The target is ubiquitin-like protein 4A-A from Oncorhynchus mykiss.

Target sequence: MILTVKPLQGKECNVQVTEDEKVSTVKELVSERLNIPASQQRLLYKGKALADEHRLSDYSIGPEAKLNLVVRPAGERSGVAGMASSSSAVGGVWQTLSTVLAKHFSPADAAKVQEQLVKDYERSLRQLSMDDIERLAGRLLHPDSEGMDTSYMD

Starting binder: SFFRRLMMSILIETVIPILLQYRETMSKSKLIRAGTDTYYAIGRHFGMEEAADEAVVRFGKKVNQ

Modelled complex:
Amino acid sequence: MILTVKPLQGKECNVQVTEDEKVSTVKELVSERLNIPASQQRLLYKGKALADEHRLSDYSIGPEAKLNLVVRPAGERSGVAGMASSSSAVGGVWQTLSTVLAKHFSPADAAKVQEQLVKDYERSLRQLSMDDIERLAGRLLHPDSEGMDTSYMD
Amino acid sequence: SFFRRLMMSILIETVIPILLQYRETMSKSKLIRAGTDTYYAIGRHFGMEEAADEAVVRFGKKVNQ
């Protein structure tokens, strides 16, 4: 079967495979066609990322399917043992974003983007808190309702 | 888990329209690269890098429209 692989930028490529092929094999074929290392490729089908060790049939990928290709940035590895990766604190995300924005924007634009982002994000979190209060009020109105759905942790 | 996924989703959804404001002042390739790096950095921060994959595709499609 022939699959169409569509990068975010540039021309599509076609690869000929069987439905039993592993995703990793498809990535090697794409690597040959587009000269993108397989380790940097993310293939998506209908918005779902494909795992290397799975087969195309595991995702119900058939003839003439269209896959999206995203090129993941090369790992941000330095000789420092991952000290820049301590991101458990909430404040850490703002520093991470500041660093990334500085790579791509002027200092003025990076500051503007981050200022707008912090403001809009905090506004969205406040609105979410009100929705949570409304949900709790709904549960109080139905005290005998059973917990029917166990998918809350998905 | 649920709250981490929700907080990450809100952050990504907030970033998308802000970066799209630069669509006319940055080349498409530069803007897509900026967005890609940003969404994967957010995904790594929340330990949910695979959730960033979808955001990158969606952002790239909006830039290319």
């Amino acid at each position: 079967m022939i699959l169409t692989v569509k990068p975010l930028q540039g021309k599509e490529c076609n690869v000929q495979v069987t439905e039993d092929e592993k995703v990793s094999t498809v990535k090697e074929l794409v690597s040959e066609r587009l000269n993108i290392p397989a380790s940097q490729q993310r293939l998506l089908y209908k918005g779902k990322a494909l795992a290397d060790e799975h087969r195309l049939s595991d995702y119900s990928i058939g003839p003439e399917a269209k896959l999206n290709l995203v090129v993941r940035p090369a790992g941000e590895r330095s000789g420092v043992a991952g000290m820049a990766s301590s991101s458990s604190a909430v404040g850490g995300v703002w520093q991470t974003l500041s660093t990334v924005l500085a790579k791509h924007f002027s200092p003025a634009d990076a500051a503007k983007v981050q200022e707008q982002l912090v403001k809009d994000y905090e506004r969205s979190l406040r609105q979410l808190s009100m929705d949570d209060i409304e949900r709790l009020a709904g549960r109080l109105l139905h005290p005998d309702s059973e917990g029917m759905d166990t998918s809350y942790m998905d | 888990s649920f709250f981490r996924r929700l907080m990450m989703s809100i952050l990504i959804e907030t970033v998308i329209p802000i970066l799209l404001q630069y669509r006319e002042t940055m080349s498409k390739s530069k803007l897509i690269r900026a967005g890609t790096d940003t969404y994967y950095a957010i995904g790594r921060h929340f330990g949910m890098e695979e959730a960033a994959d979808e955001a990158v595709v969606r952002f790239g499609k909006k830039v290319n429209q």

Every structure and every effect on binding described here comes from a computer prediction, and none from a laboratory test.

Problem: Does Q21R, in the binder's first helix, leave predicted binding better or worse than in the starting design?

Solution: Neither; it looks about equal. Gln21 only grazes the target's Gln116, and the longer, charged arginine does no more. The starting design remains the current lead.

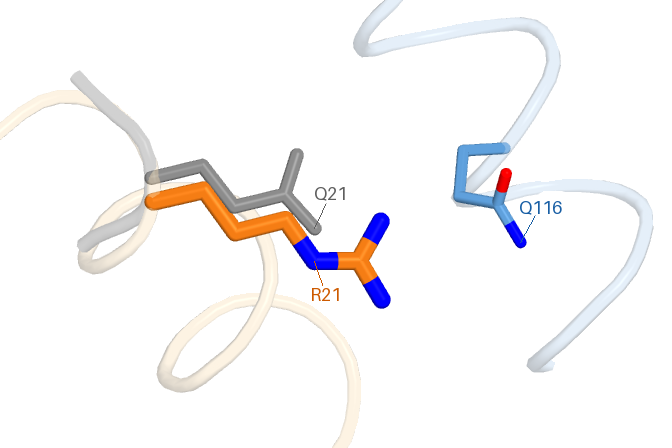
Q21R beside the target's Gln116, with the old side chain in gray, the new one in orange and target residues in blue. These views use one predicted model apiece and draw its polar contacts as dashes; the text counts only contacts that most of the models share.

Problem: Would you expect the T38V variant, altered in the second helix, to bind less or more avidly than the current lead?

Solution: More avidly, by prediction, and T38V is carried forward. Both side chains lightly brush the target's Leu97, Val100 and Leu101, so no new contact explains the gain. Valine trades threonine's hydroxyl for a methyl group, which plausibly suits these hydrophobic neighbors better.

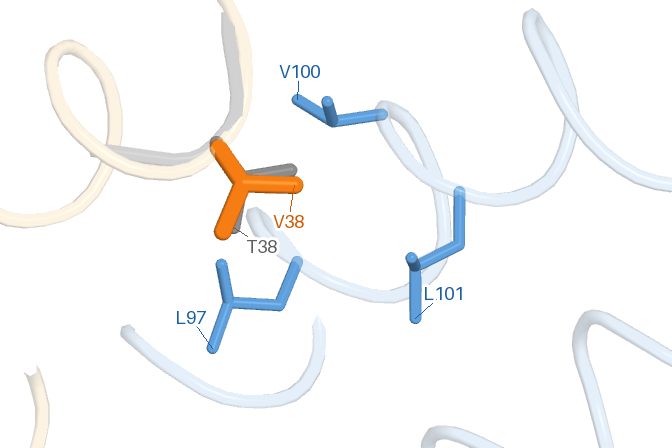
T38V with the target's Leu97, Val100 and Leu101.

Problem: How does E49D/V56W, in the third helix, change binding?

Solution: It severely erodes predicted binding, and the pair is dropped. Glu49 forms a salt bridge with the target's Arg72, whereas the shorter Asp49 makes a backbone hydrogen bond to it. Val56 rests against the target's Val70, and the bulky Trp56 also reaches Leu8 and Arg72. Nearby, the binder's Asp53 loses its salt bridge to the target's Arg42 and its contact with Leu44. Lost charge pairing and crowding are both plausible causes, but this round cannot separate them.

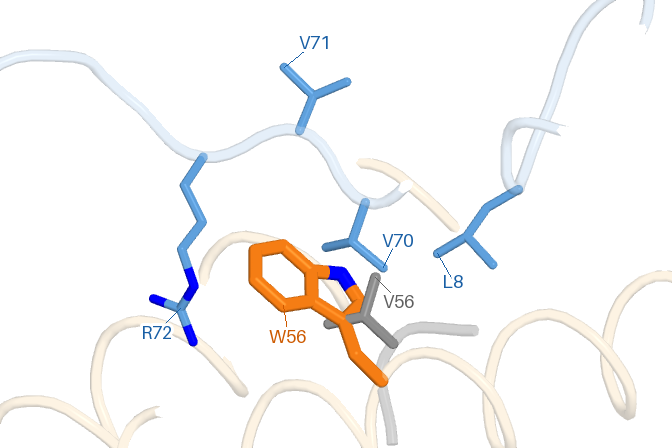
V56W with the target's Leu8, Val70, Val71 and Arg72.

Problem: Would you label L6V, in the first helix, a gain, a loss or neutral for binding?

Solution: Neutral, as modelled, so Leu6 stays. The smaller valine sits more snugly against the target's Leu128, which leucine only skims, but either hydrophobic side chain seems adequate.

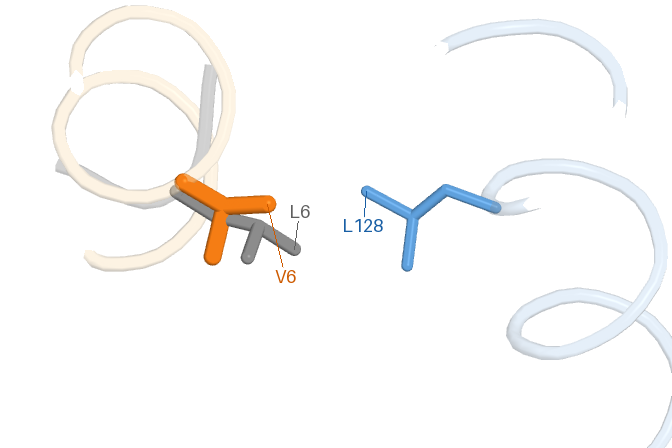
L6V beside the target's Leu128.

Problem: Should we expect M26I, in the loop after the first helix, to boost binding?

Solution: No, expect no real change. Methionine and isoleucine both lie against the target's Phe105, whose ring apparently accepts a flexible or a branched nonpolar partner. The current lead keeps Met26.

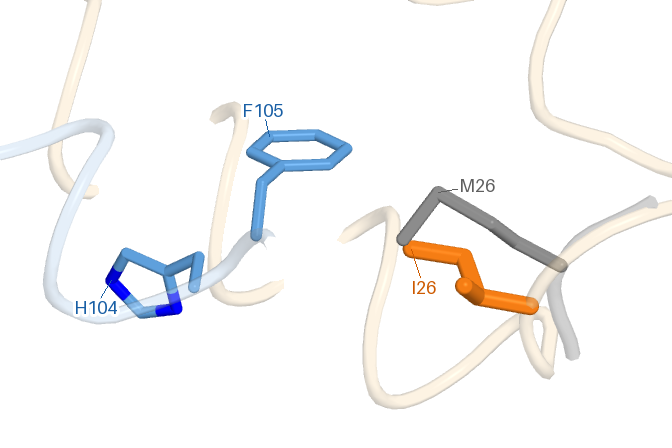
M26I with the target's His104 and Phe105.

Problem: Does I18S, in the first helix, leave binding better or worse?

Solution: Neither; predicted binding is about level, and Ile18 stays. Isoleucine contacts the target's Val113, Gln116 and Leu117. The small, polar serine gives up Val113 but keeps Leu117 and hydrogen-bonds to Gln116, which may offset the lost hydrophobic surface.

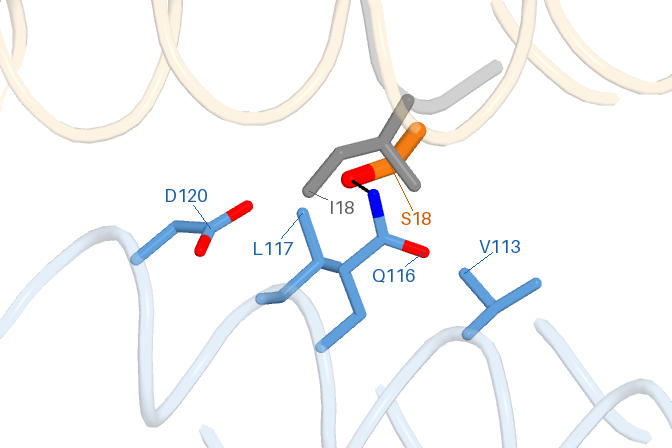
I18S with the target's Val113, Gln116, Leu117 and Asp120.

Problem: May I ask whether the A34Y variant, altered in the second helix, binds less or more avidly than the current lead?

Solution: About equally, the prediction says, so the replacement is set aside. Ala34 already nestles against the target's His104 and Phe105. Tyrosine keeps both and adds a hydrogen bond to the His104 backbone. Meanwhile the binder's Ile18 and Tyr22 lose contact with the target's Val113 and Asp109, respectively, perhaps cancelling any benefit.

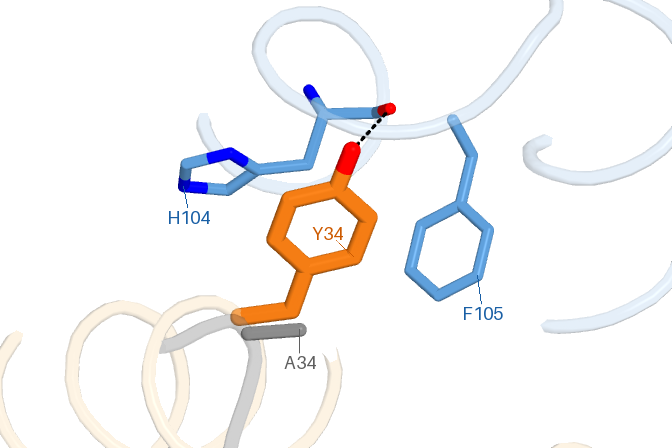
A34Y with the target's His104 and Phe105.

Problem: Briefly, what does E54Q, in the third helix, do to binding?

Solution: It leaves computed binding much as it is, and the current lead stands. Glu54 hardly reaches the target's Leu44 and Gly47. The uncharged glutamine hydrogen-bonds to the Gly47 backbone, but such a bond competes with water and may be worth little alone.

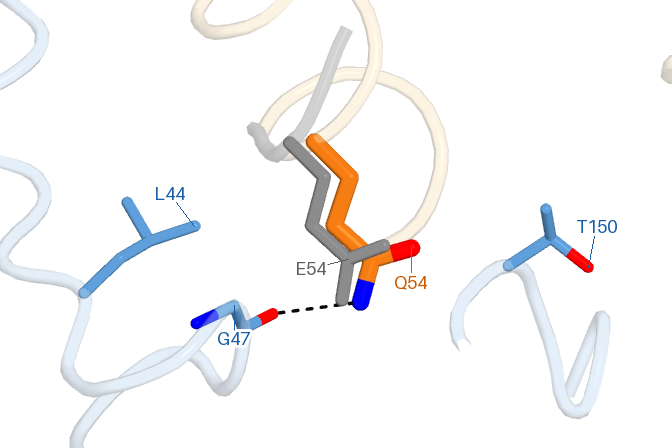
E54Q with the target's Leu44, Gly47 and Thr150.

Problem: Is V57N/N64Y, in the third helix, a gain, a loss or neutral?

Solution: A predicted loss, and neither replacement is kept. Val57 leans on the target's Leu44 and Asn68, while the polar Asn57 meets Lys48 and Ala49 instead, hydrogen-bonding to the latter's backbone. Asn64 hydrogen-bonds to the backbone of the target's Leu8, while Tyr64 merely grazes Lys46. The binder shifts position, and its Ile32 leaves the target's Leu8 and Gln9. Either original residue, or both, may help hold it in place.

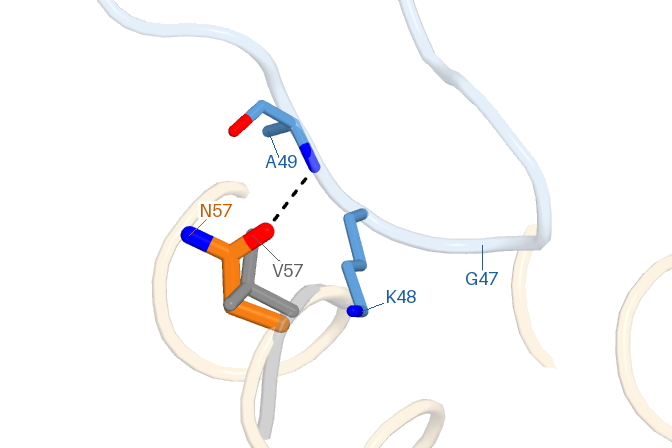
V57N with the target's Gly47, Lys48 and Ala49, the old binder superimposed on the new pose.

Problem: Should we expect a boost from L11Q, in the first helix?

Solution: No, expect a slight decline, so Leu11 stays. Leucine sits among the target's Trp94, Leu117 and Tyr121. Glutamine keeps Tyr121 and picks up Val93 but loses the others. A polar amide is probably a poorer match for this oily, aromatic patch.

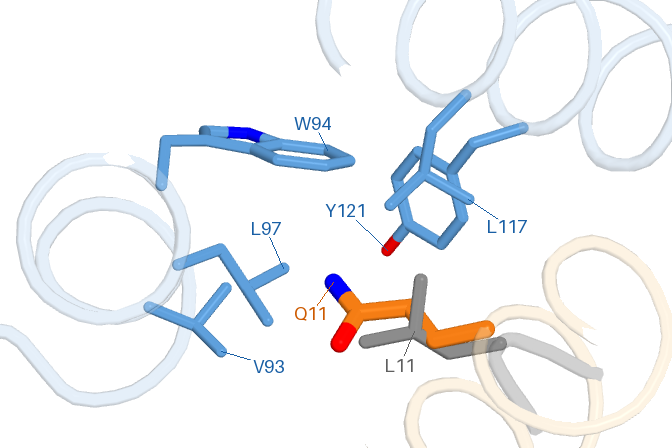
L11Q with the target's Val93, Trp94, Leu97, Leu117 and Tyr121.

Problem: Does T14P, in the first helix, leave binding better or worse than in the current lead?

Solution: Slightly better, by prediction, and T14P joins T38V. Thr14 contacts the target's Leu117, Asp120 and Tyr121, whereas proline here retains only Asp120. Farther along, the binder's Gln21 gains a hydrogen bond to the target's Gln116. Proline usually strains a helix, and the contacts do not clearly explain the gain; shedding threonine's hydroxyl may help.

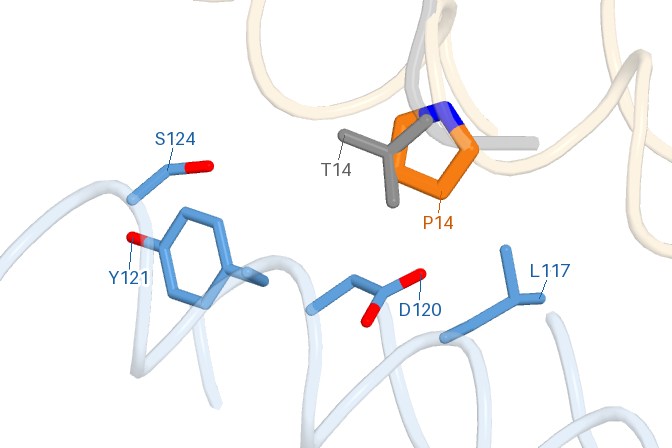
T14P with the target's Leu117, Asp120, Tyr121 and Ser124.

Problem: With P14L at that same position, does the binder hold the target less or more avidly?

Solution: About equally, as modelled, so Pro14 stays. Leucine keeps the target's Asp120 and regains Leu117 and Tyr121, while the binder's Asp53 loses its salt bridge to the target's Arg72. Since such different shapes tie, nonpolar character may matter more here than proline's particular geometry.

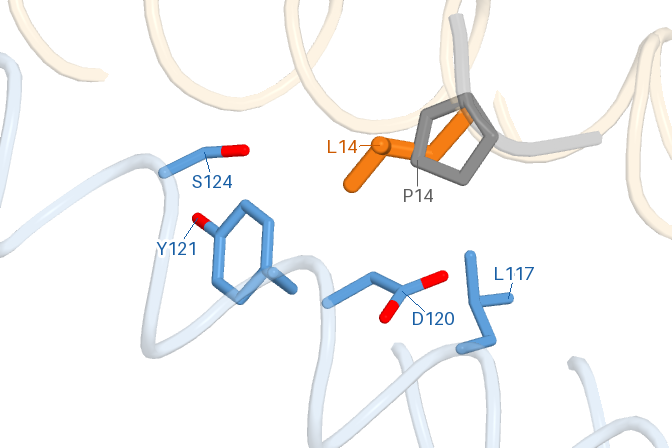
P14L with the target's Leu117, Asp120, Tyr121 and Ser124.

Problem: How does F2I, at the start of the first helix, change binding?

Solution: It leaves predicted binding essentially unchanged and is not adopted. Phe2 touches the target's Leu136. Isoleucine adds Ser145, Glu146 and Gly147, with a hydrogen bond between its backbone and that of Glu146. Contacts at this end of the binder vary from round to round, which suggests they contribute little.

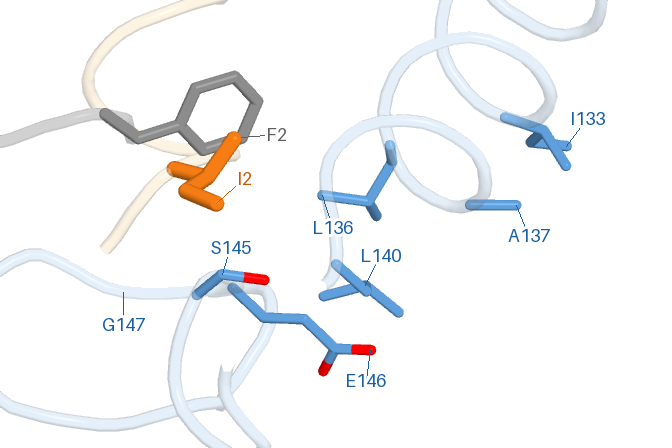
F2I with target residues including Leu136, Ser145, Glu146 and Gly147.

Problem: Which label fits K61E, in the third helix: gain, loss or neutral?

Solution: Neutral, in the computation, and Lys61 remains. Lysine and glutamate each make only glancing contact with the target's Asn68, so the reversed charge probably has no close partner to attract or repel.

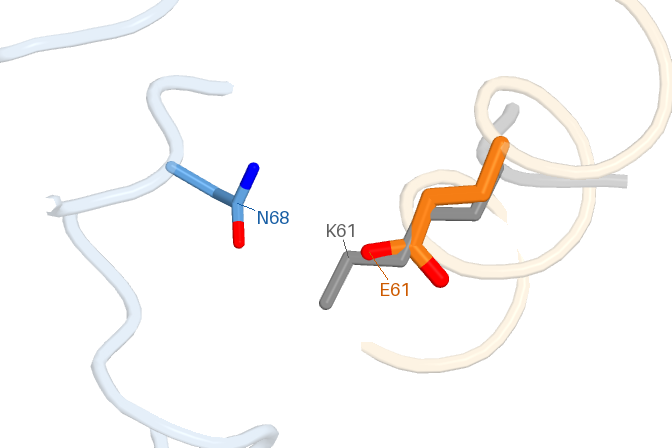
K61E beside the target's Asn68.

Problem: Should we expect D53E/E54Q, in the third helix, to boost binding?

Solution: Yes, a slight boost is predicted, and both replacements are kept. Like Asp53, the longer Glu53 lies against the target's Arg42 and Leu44, but its salt bridge goes to Arg42 instead of Arg72. Gln54 trades glutamate's contact with the target's Leu44 for a hydrogen bond to the Gly47 backbone. E54Q alone is neutral in an earlier design, which hints at a role for Glu53 or for the combination, but D53E is never tested by itself.

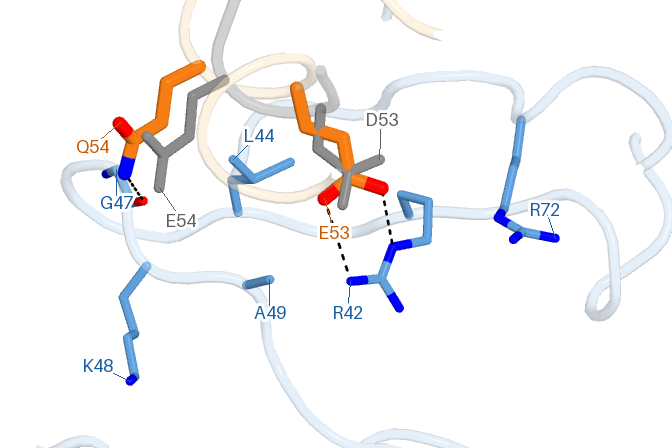
D53E/E54Q with the target's Arg42, Leu44, Gly47, Lys48, Ala49 and Arg72.

The best design overall carries T14P/T38V/D53E/E54Q. It is predicted to bind far better than the starting design, and its interface is modelled with confidence.

Final binder: SFFRRLMMSILIEPVIPILLQYRETMSKSKLIRAGTDVYYAIGRHFGMEEAAEQAVVRFGKKVNQ

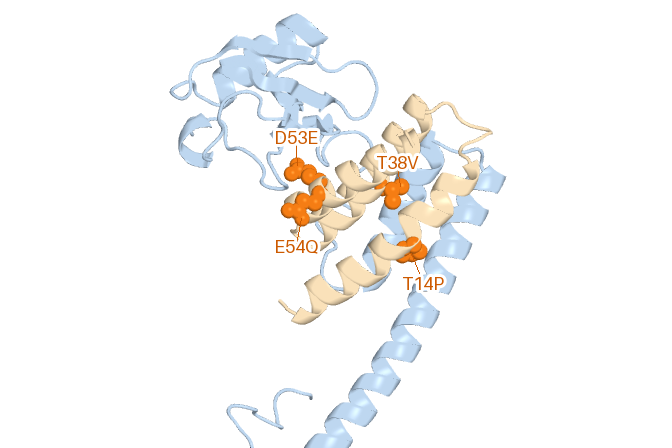
The whole final complex, with the target in pale blue, the binder in pale orange and the side chains that differ from the start as orange spheres.

What, then, does this target want from a binder? Against its helices, the predictions favor nonpolar side chains: Val38 near the target's Leu97, Val100 and Leu101, Leu11 against its Trp94 and Tyr121, and, more mildly, proline or leucine at position 14. The binder's Tyr22, Met26 and Ala34 cover the target's Phe105, with isoleucine tolerated at 26 and tyrosine at 34.

On the target's strands and neighboring loops, the predictions favor long acidic side chains, with the binder's Glu49 and Glu53 paired to the target's Arg72 and Arg42. They also favor compact valines at binder positions 56 and 57, and amides at 54 and 64 that hydrogen-bond to the target's backbone, though these third-helix preferences rest on paired replacements.

The predictions argue against polar side chains at binder positions 11 and 38, against V57N/N64Y, and most strongly against shortening the acid at 49 while enlarging 56. They show little reward for the replacements tried at 2, 6, 18, 21 and 61, even where a new contact appears.